Researcher: The site on this ArsC family transcriptional regulator mixes a little exposed hydrocarbon with many charged side chains, across a helix, a strand and nearby loops. A nanobody has to cover the nonpolar parts without stranding those charges away from water.

The target sequence is: MLTIYVIHNCDTCRKAIKALDASGHPYQVHDLRKDGVSAALLEHILERVPVMTLLNKRSTTWRNLSDADKSGVDTDDLDSNKVRSLLMANPTLIKRPLLDTGDEIRVGYRDGDYDNL

The starting nanobody is: ELQLVESGGGLVQAGGSLTVSCAASGRSLSNYGMGWSRQAPGKERELVAGIELLGDTEYADTVKGRFTISRDNAKNTLYLQMNSLKPEDTAMYYCAAFLGAFRKGRPMYWGQGTQVTVSG

This is the structural model for those sequences.
Amino acid sequence: MLTIYVIHNCDTCRKAIKALDASGHPYQVHDLRKDGVSAALLEHILERVPVMTLLNKRSTTWRNLSDADKSGVDTDDLDSNKVRSLLMANPTLIKRPLLDTGDEIRVGYRDGDYDNL
Amino acid sequence: ELQLVESGGGLVQAGGSLTVSCAASGRSLSNYGMGWSRQAPGKERELVAGIELLGDTEYADTVKGRFTISRDNAKNTLYLQMNSLKPEDTAMYYCAAFLGAFRKGRPMYWGQGTQVTVSG
């Protein structure tokens, strides 16, 4: 079962959904903002995707964080509880789309990325 | 879990109009391709209208130009506006949510249906 993680009004997410529709594969959609990000979901993602790959530092949310909030999140000495709390409270910090194929989680989307599903 | 409840069915004269609604709860309709199917007595269920996740719509030839599917994500409700109704449109109308594209996806959730009867 394919699951795509998105936020509405994301152009890259729209392109990814079009590609999934064209593939004909069944898939579930999870909106990271509307459906939320549980601790269990984050654990599943972080087991498969490094935090530094997952973190969206180009978001306004990231730029508005205090230095105290950023400490221990974007370094090699990660504070796991702090990372989880920050991402759960601020889903826009998570890069999207994410495609969970069951075997792996693919981060982002460029044309052709879903041709080999 | 996503629950779907149809309403707005009833008796209408041929040539008339009717809107049926599908109220969703448990999850957002915006996460699904959505569709309307109908089943007349003694016939197989047929898909009559669909709206994809991204908003593209499709219609069966038998209803094209007469029926309009729409959704209101704020109210979590799917609509089917039926104009120029014919006796042949008499059926139980079902709301469905799909995993994937409407035409290629698999229906995952169904409502209980609402009866539309077109007389005359």
């Amino acid at each position: 079962m394919l699951t795509i993680y998105v936020i509405h009004n994301c152009d890259t997410c729209r392109k990814a959904i079009k590609a999934l529709d064209a593939s004909g594969h069944p898939y579930q959609v999870h909106d990271l903002r509307k459906d939320g990000v549980s601790a269990a979901l984050l654990e599943h993602i972080l087991e498969r995707v490094p935090v530094m790959t997952l973190l969206n530092k180009r978001s306004t949310t990231w730029r508005n964080l205090s230095d105290a909030d950023k400490s221990g999140v974007d370094t090699d000495d990660l504070d796991s509880n702090k990372v989880r709390s920050l991402l759960m409270a601020n889903p826009t910090l998570i890069k999207r789309p994410l495609l969970d194929t069951g075997d792996e989680i693919r981060v982002g989307y460029r044309d052709g990325d879903y041709d080999n599903l | 879990e996503l629950q779907l409840v149809e309403s707005g069915g009833g008796l209408v004269q041929a040539g008339g109009s009717l809107t049926v609604s599908c109220a969703a709860s448990g999850r957002s309709l915006s996460n699904y391709g959505m569709g309307w199917s109908r089943q007349a007595p003694g016939k197989e269920r047929e898909l009559v209208a669909g709206i994809e996740l991204l908003g593209d719509t499709e219609y069966a030839d038998t209803v094209k130009g007469r029926f309009t599917i729409s959704r209101d994500n704020a109210k979590n409700t799917l609509y089917l506006q039926m104009n120029s109704l014919k006796p042949e449109d008499t059926a139980m109308y079902y709301c469905a949510a799909f995993l994937g594209a409407f035409r290629k996806g698999r229906p995952m959730y169904w409502g209980q249906g609402t009866q539309v009867t077109v007389s005359g």

Where do they meet?

Modeller: Every structure and binding effect here is computed and, however believable, unmeasured. In the binder's CDR1 loop, Asn31 lies against target Val29 and hydrogen-bonds to target Asp35. In CDR2, Leu53 covers target Ile17 and Val29, Leu54 rests on the target helix at Arg14, Ile17 and Lys18, and Glu52 sits near the similarly charged target Asp21. In CDR3, Leu99 meets target Met1, and Ala101 meets target Asp21.

Researcher: What happens with the binder mutation Gly33 to Ser?

Modeller: The modelled interaction gets much stronger. Neither residue keeps a steady contact with the target, so contacts don't explain it. Serine is less flexible than glycine and may steady CDR1. This candidate becomes the incumbent, the best design so far and the base for further mutations.

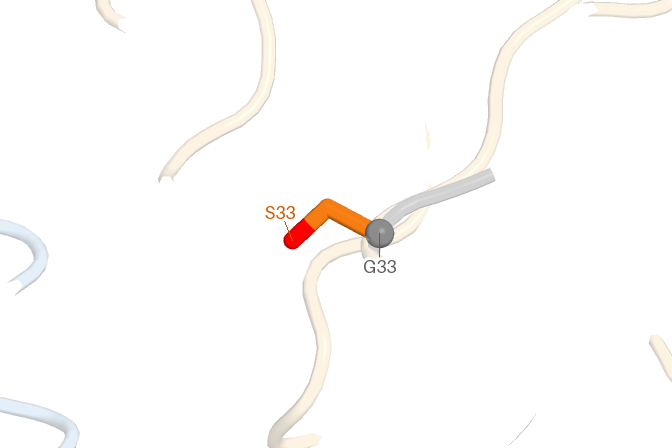
Gly33 to Ser, with the old residue gray and the new orange; target residues, blue in close-ups, are too distant to appear. In every panel, a dashed line is a polar contact in that particular model; the text counts only contacts that most of the models share.

Researcher: And Leu99 to Phe with Ala101 to Arg, both in CDR3?

Modeller: That pair makes the modelled interaction far weaker, and the incumbent stays. The original residues touch target Met1 and Asp21, but the candidate cannot be placed reliably. Arginine might seem a natural partner for aspartate, yet it may be too long for alanine's space.

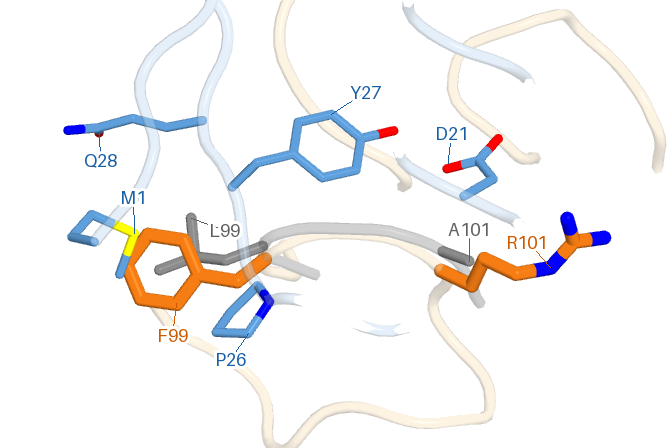
Leu99 to Phe and Ala101 to Arg, with target Met1, Asp21 and Gln28.

Researcher: How about Leu54 to Phe with Ala101 to Glu?

Modeller: The modelled interaction weakens sharply, so neither is kept. There is no dependable bound structure to inspect. Glutamate would bring negative charge toward target Asp21, and a rigid ring may fit the helix less well than leucine. Either could contribute.

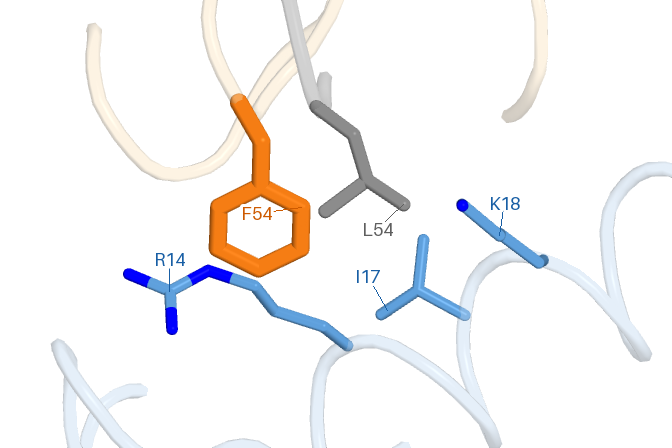
Leu54 to Phe beside target Arg14, Ile17 and Lys18.

Researcher: Suppose Leu99 to Phe comes with Ala101 to Ser.

Modeller: The modelled interaction is essentially unchanged, and the incumbent holds. Phe99 keeps target Met1 and reaches target Gln28, Ser101 still meets target Asp21, and binder Arg106 leaves target Pro26. Since phenylalanine is tolerated here, arginine is the likelier problem in its earlier pairing.

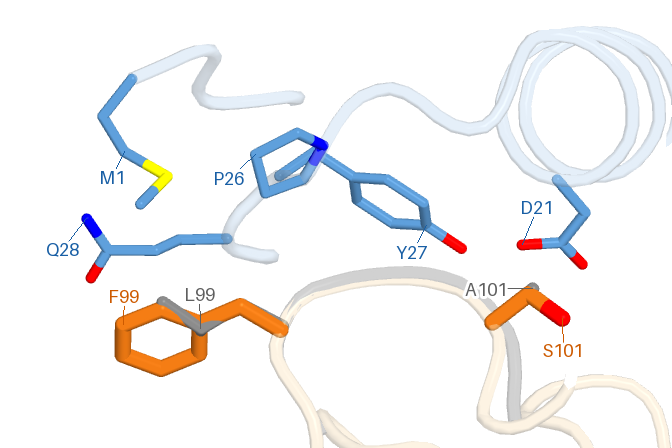
Leu99 to Phe and Ala101 to Ser, with target Met1, Asp21, Pro26 and Gln28.

Researcher: What about Ser30 to Gln and Leu54 to Gln?

Modeller: They give a much weaker modelled interaction and are dropped. In the incumbent, Ser30 only grazes target Lys34, while Leu54 sits against the helix. The candidate's placement is uncertain, but a polar amide is plausibly a poor cover for target Ile17.

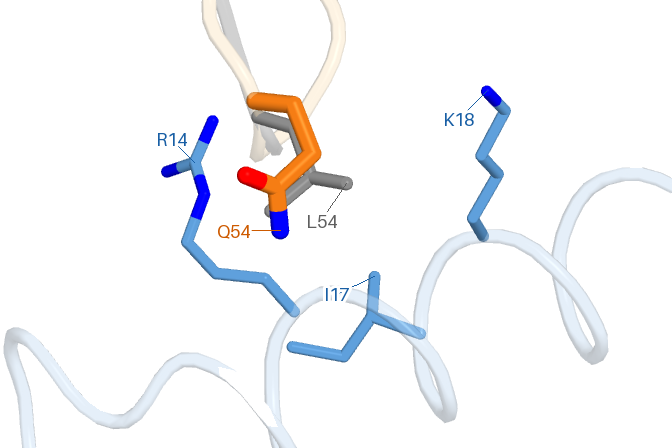
Leu54 to Gln, overlaid on the incumbent's pose, near target Arg14, Ile17 and Lys18.

Researcher: And Leu99 to His together with Lys104 to Tyr?

Modeller: The modelled interaction is far weaker than the incumbent's. These CDR3 positions originally touch target Met1 and Gly24, respectively. Both now carry rings with polar atoms, but without a trustworthy arrangement of the complex, the cause stays unresolved.

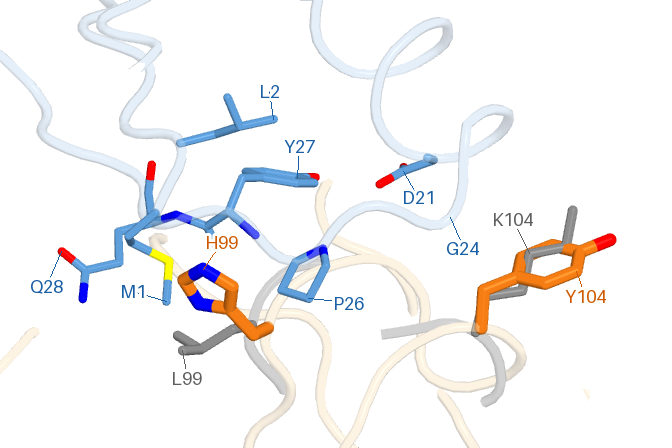
Leu99 to His and Lys104 to Tyr, overlaid on the incumbent's pose, near target Met1, Gly24 and Pro26.

Researcher: What does Leu54 to Ile do alone?

Modeller: It weakens the modelled interaction, so leucine stays. Isoleucine retains target Ile17 and Lys18 but loses target Arg14. The two isomers are similarly greasy, but isoleucine branches closer to the backbone. That suggests shape matters here, with leucine better able to spread across the helix surface.

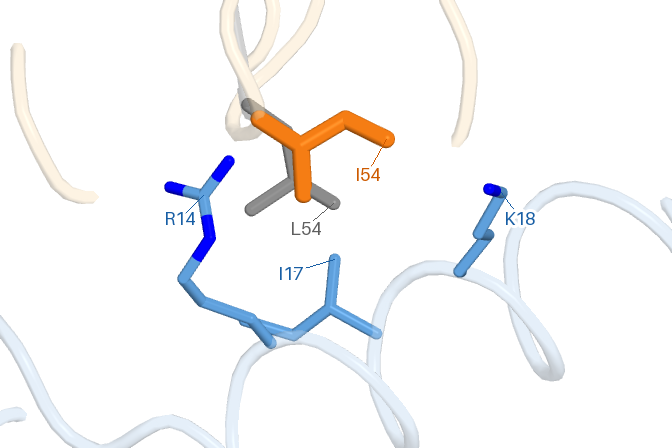
Leu54 to Ile against target Arg14, Ile17 and Lys18.

Researcher: How does Leu99 to Ile fare with Arg106 to Tyr?

Modeller: The modelled interaction gets much weaker, and both are discarded. Leu99 and Arg106 lie against target Met1 and Pro26 in the incumbent, while their replacements have no reliable placement. Altered branching or the lost charge could disturb CDR3, but this pair cannot separate them.

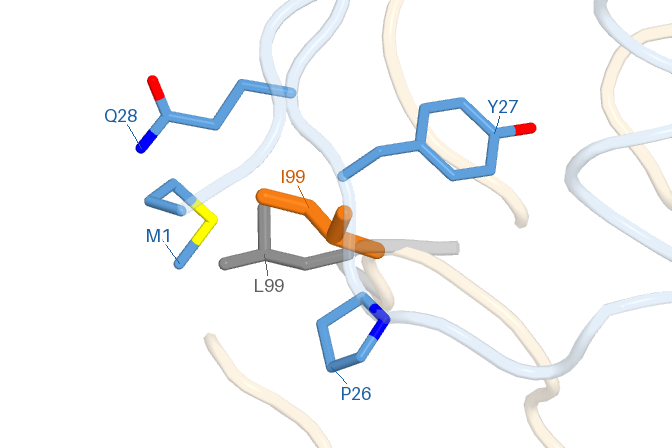
Leu99 to Ile, overlaid on the incumbent's pose, near target Met1, Pro26 and Gln28.

Researcher: Take Leu54 to Glu with Lys104 to Arg.

Modeller: A far weaker modelled interaction results, leaving the incumbent in place. No convincing complex emerges. Glutamate could in principle pair with target Arg14 or Lys18, but leucine probably uses their hydrocarbon stems, along with target Ile17. Arginine preserves the charge near target Gly24, though it may share the blame.

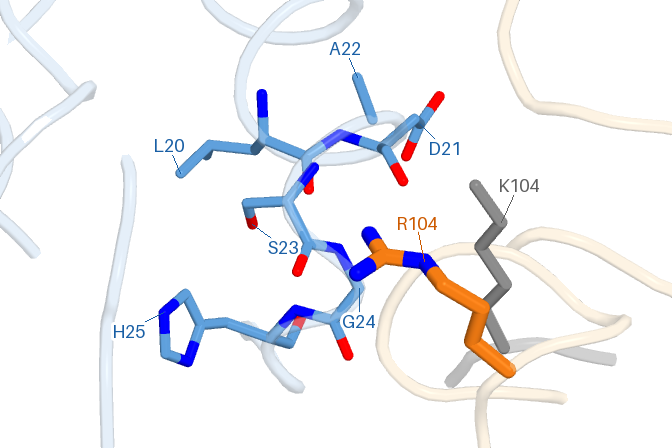
Lys104 to Arg, overlaid on the incumbent's pose, near target Asp21, Ala22 and Gly24.

Researcher: What of Leu54 to Phe with Arg106 to Pro?

Modeller: The modelled interaction weakens greatly, and neither carries forward. Phe54 touches target Arg14 and Ile17 but misses Lys18. Pro106 gives up target Pro26, and binder Lys104 loses target Gly24. Proline restricts the backbone and may reshape CDR3, so both loops could be suffering.

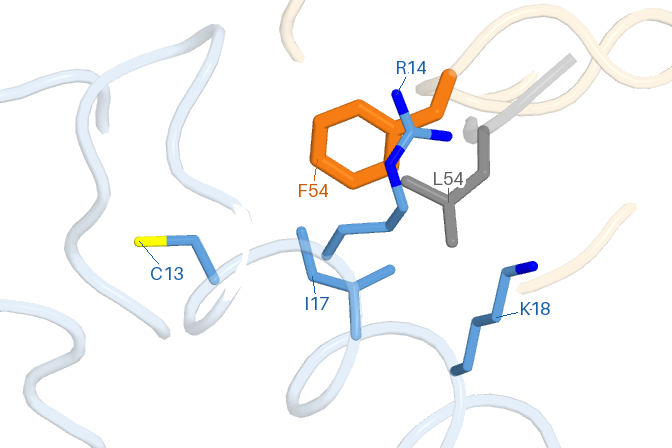
Leu54 to Phe with target Cys13, Arg14, Ile17 and Lys18.

Researcher: And Asn31 to Leu with Arg106 to Trp?

Modeller: This candidate's modelled interaction is much weaker, so it is set aside. Leucine cannot make asparagine's hydrogen bond to target Asp35 and only brushes target Val29, Asp31 and Asp35. Trp106 keeps target Pro26 and adds Met1, while binder Arg27 gains a salt bridge to target Asp35 and a hydrogen bond to the target's Val29 backbone. Those additions may not make up for losing Asn31's polar fit, although tryptophan could carry its own cost.

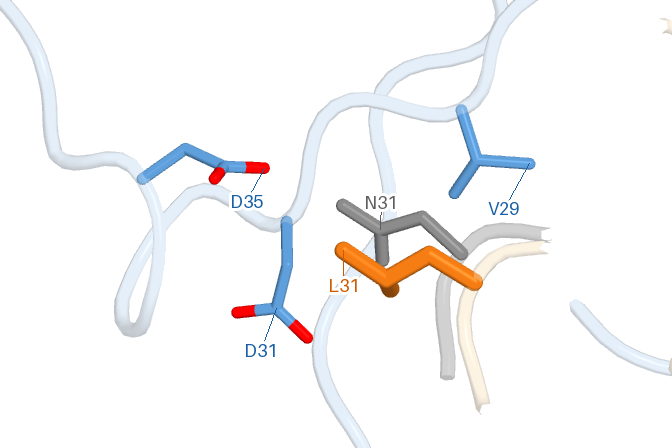
Asn31 to Leu near target Val29, Asp31 and Asp35.

Researcher: What follows from Ser30 to Tyr with Ala101 to Ser?

Modeller: The modelled interaction gets stronger, and both join the incumbent. Where Ser30 hardly reaches target Lys34, Tyr30 lies against target His8, Lys34 and Asp35 and hydrogen-bonds to that aspartate. Ser101 stays on target Asp21, while binder Arg106 loses target Pro26. A ring tipped with a hydroxyl seems suited to these polar loops, but the gain belongs to the pair.

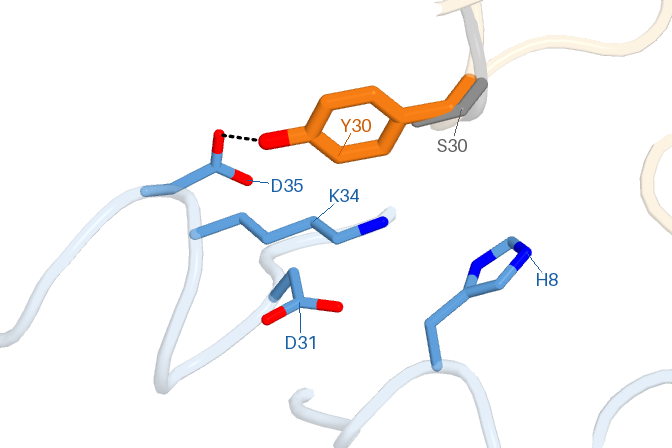
Ser30 to Tyr among target His8, Asp31, Lys34 and Asp35.

Researcher: How about Leu53 to Ile with Gly105 to Met?

Modeller: Together they strengthen the modelled interaction, making a new incumbent. Ile53 keeps target Ile17 and trades target Val29 for Tyr27. Met105 settles on target Pro26, where glycine has no lasting contact, plausibly giving that nonpolar ring a flexible cover. Binder Asn31 also gains a hydrogen bond to target His8, and binder Leu99 reaches target Gln28. Neither mutation is tested alone.

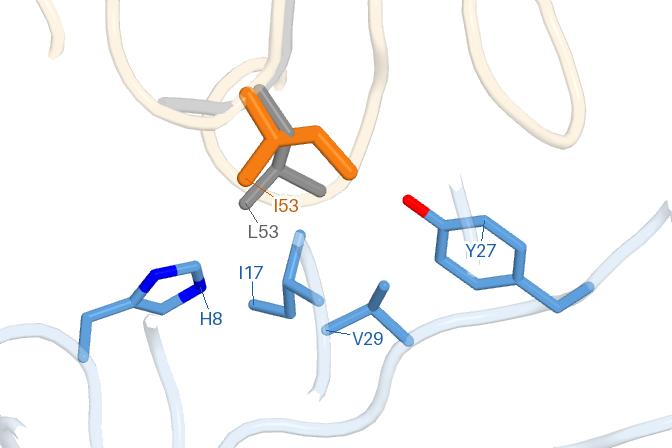
Leu53 to Ile with target His8, Ile17, Tyr27 and Val29.

Researcher: And Leu54 to Asp with Gly100 to Arg?

Modeller: The modelled interaction becomes far weaker, so the incumbent stands. The candidate has no credible docked position. Aspartate puts a short, charged group where leucine covers the helix, and arginine may crowd a spot where glycine just skims target Asp21 and Tyr27.

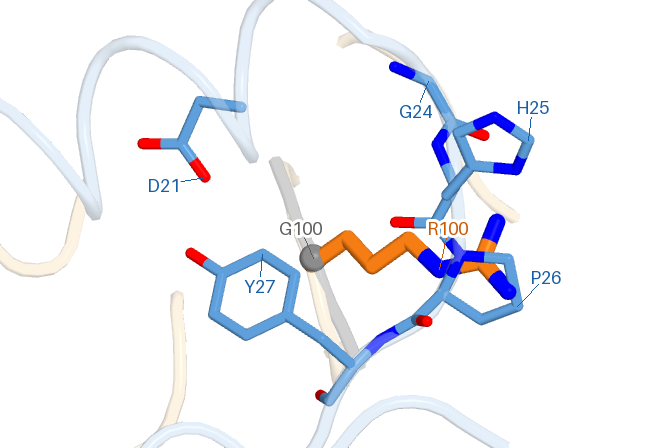
Gly100 to Arg, overlaid on the incumbent's pose, near target Asp21, Pro26 and Tyr27.

Researcher: What does the reversal Tyr30 to Ser do?

Modeller: It leaves the modelled interaction about level, and the incumbent keeps tyrosine. Serine loses the contact with target His8 and the hydrogen bond to target Asp35, and only grazes target Lys34. Tyrosine's contacts therefore seem dispensable in this background, which cautions against crediting it alone for the earlier gain.

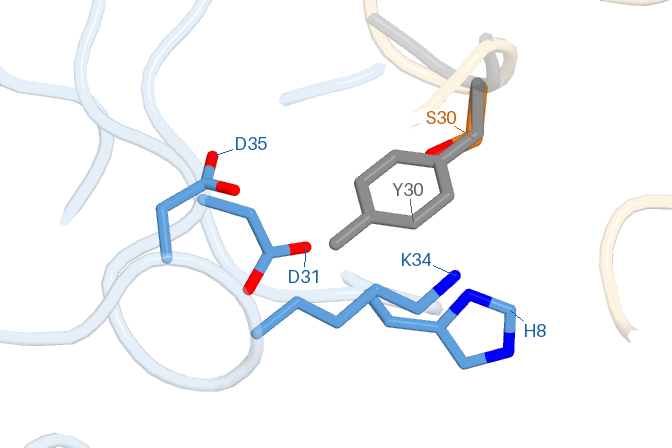
Tyr30 to Ser near target His8, Asp31, Lys34 and Asp35.

Researcher: And Tyr30 to Ser combined with Leu54 to Phe?

Modeller: The modelled interaction gets weaker, and neither is adopted. Ser30 trades tyrosine's contacts for a backbone hydrogen bond to target His8, and Phe54 again misses target Lys18. Binder Asn31 shifts a hydrogen bond from target His8 to the Val29 backbone, binder Leu99 gains a backbone hydrogen bond with target Tyr27, and binder Lys104 leaves target Gly24. Because the serine alone changes little, phenylalanine is the likely cause.

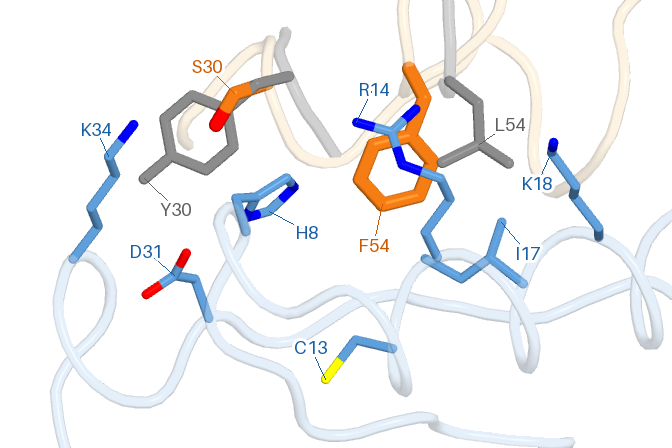
Leu54 to Phe and Tyr30 to Ser, with target His8, Arg14, Ile17, Lys18 and Lys34.

Researcher: What if Leu54 to Phe accompanies Leu99 to Tyr?

Modeller: The modelled interaction comes out weaker than the incumbent's. Tyr99 keeps target Gln28, adds a hydrogen bond to it and touches target Met1. Binder Tyr30 gains a backbone hydrogen bond to target His8, and binder Met105 reaches target Gly24. However, Phe54 loses target Lys18, binder Ile53 loses target Ile17, and binder Asn31 loses its bond to target His8. Poorer coverage of the helix may outweigh the additions.

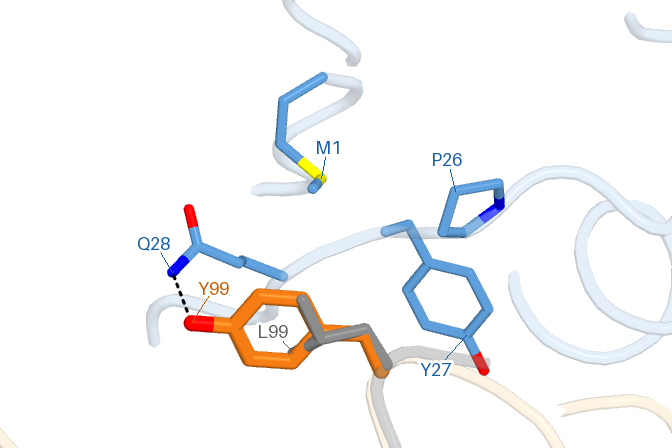
Leu99 to Tyr beside target Met1, Pro26, Tyr27 and Gln28.

Researcher: How does Glu52 to Arg do with Lys104 to His?

Modeller: The modelled interaction gets much weaker, and the incumbent remains. Arg52 removes the like-charge pairing with target Asp21 but scarcely touches it, forming no salt bridge. In the incumbent, Lys104 lies against target Ala22 and Gly24 and hydrogen-bonds to the Ala22 backbone, whereas the shorter histidine holds no steady contact. Losing lysine's reach may matter, though arginine's share is unknown.

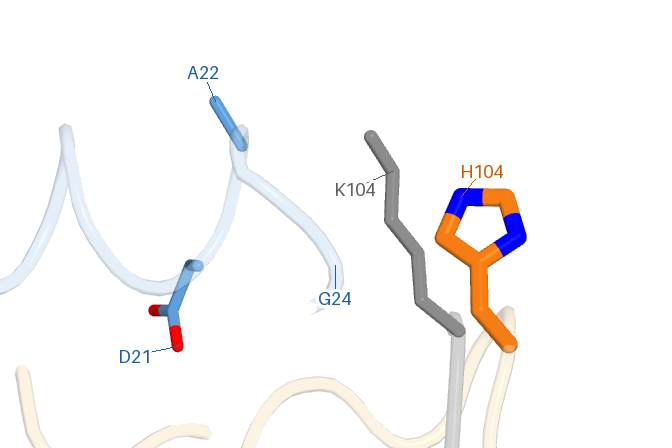
Lys104 to His near target Asp21, Ala22 and Gly24.

Researcher: Which design ranks best overall?

Modeller: The one carrying Ser30 to Tyr, Gly33 to Ser, Leu53 to Ile, Ala101 to Ser and Gly105 to Met. Its modelled interaction is much stronger than the starting design's, and its interface is predicted with confidence.

Its sequence is: ELQLVESGGGLVQAGGSLTVSCAASGRSLYNYSMGWSRQAPGKERELVAGIEILGDTEYADTVKGRFTISRDNAKNTLYLQMNSLKPEDTAMYYCAAFLGSFRKMRPMYWGQGTQVTVSG

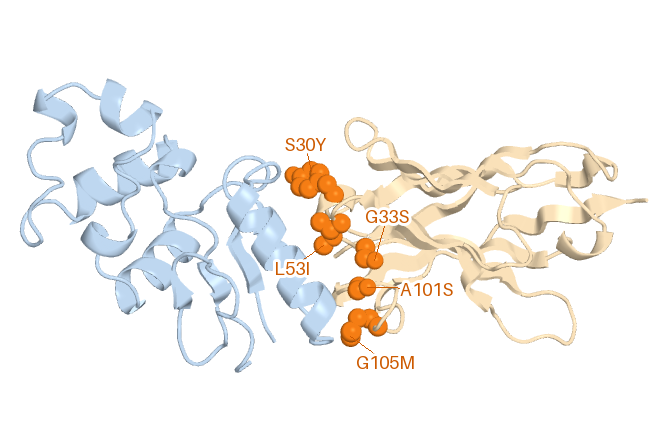
The whole complex, with the target pale blue, the binder pale orange and side chains that differ from the start as orange spheres.

Researcher: So what does this target want from a binder?

Modeller: The predictions favor aliphatic cover for the helix, most clearly binder Leu54 across target Arg14, Ile17 and Lys18. They also favor binder Ile53 on target Ile17 and Tyr27 together with binder Met105 on target Pro26, and serine at binder position 33, away from direct contact.

Around that packing, they favor hydrogen bonds: binder Asn31 to target His8 and Asp35, binder Lys104 to the target's Ala22 backbone, and the backbone of a small residue at binder position 101 to target Asp21. Binder position 30 accepts tyrosine or serine, and position 99, beside target Gln28, takes leucine and perhaps phenylalanine.

They disfavor isoleucine or phenylalanine at binder position 54. On the less certain evidence of paired mutations, they also argue against polar or acidic residues there, long charged side chains at 100 or 101, and replacing Asn31 or Lys104. On this charged surface, the predictions favor a side chain that fits over one that merely carries the opposite charge.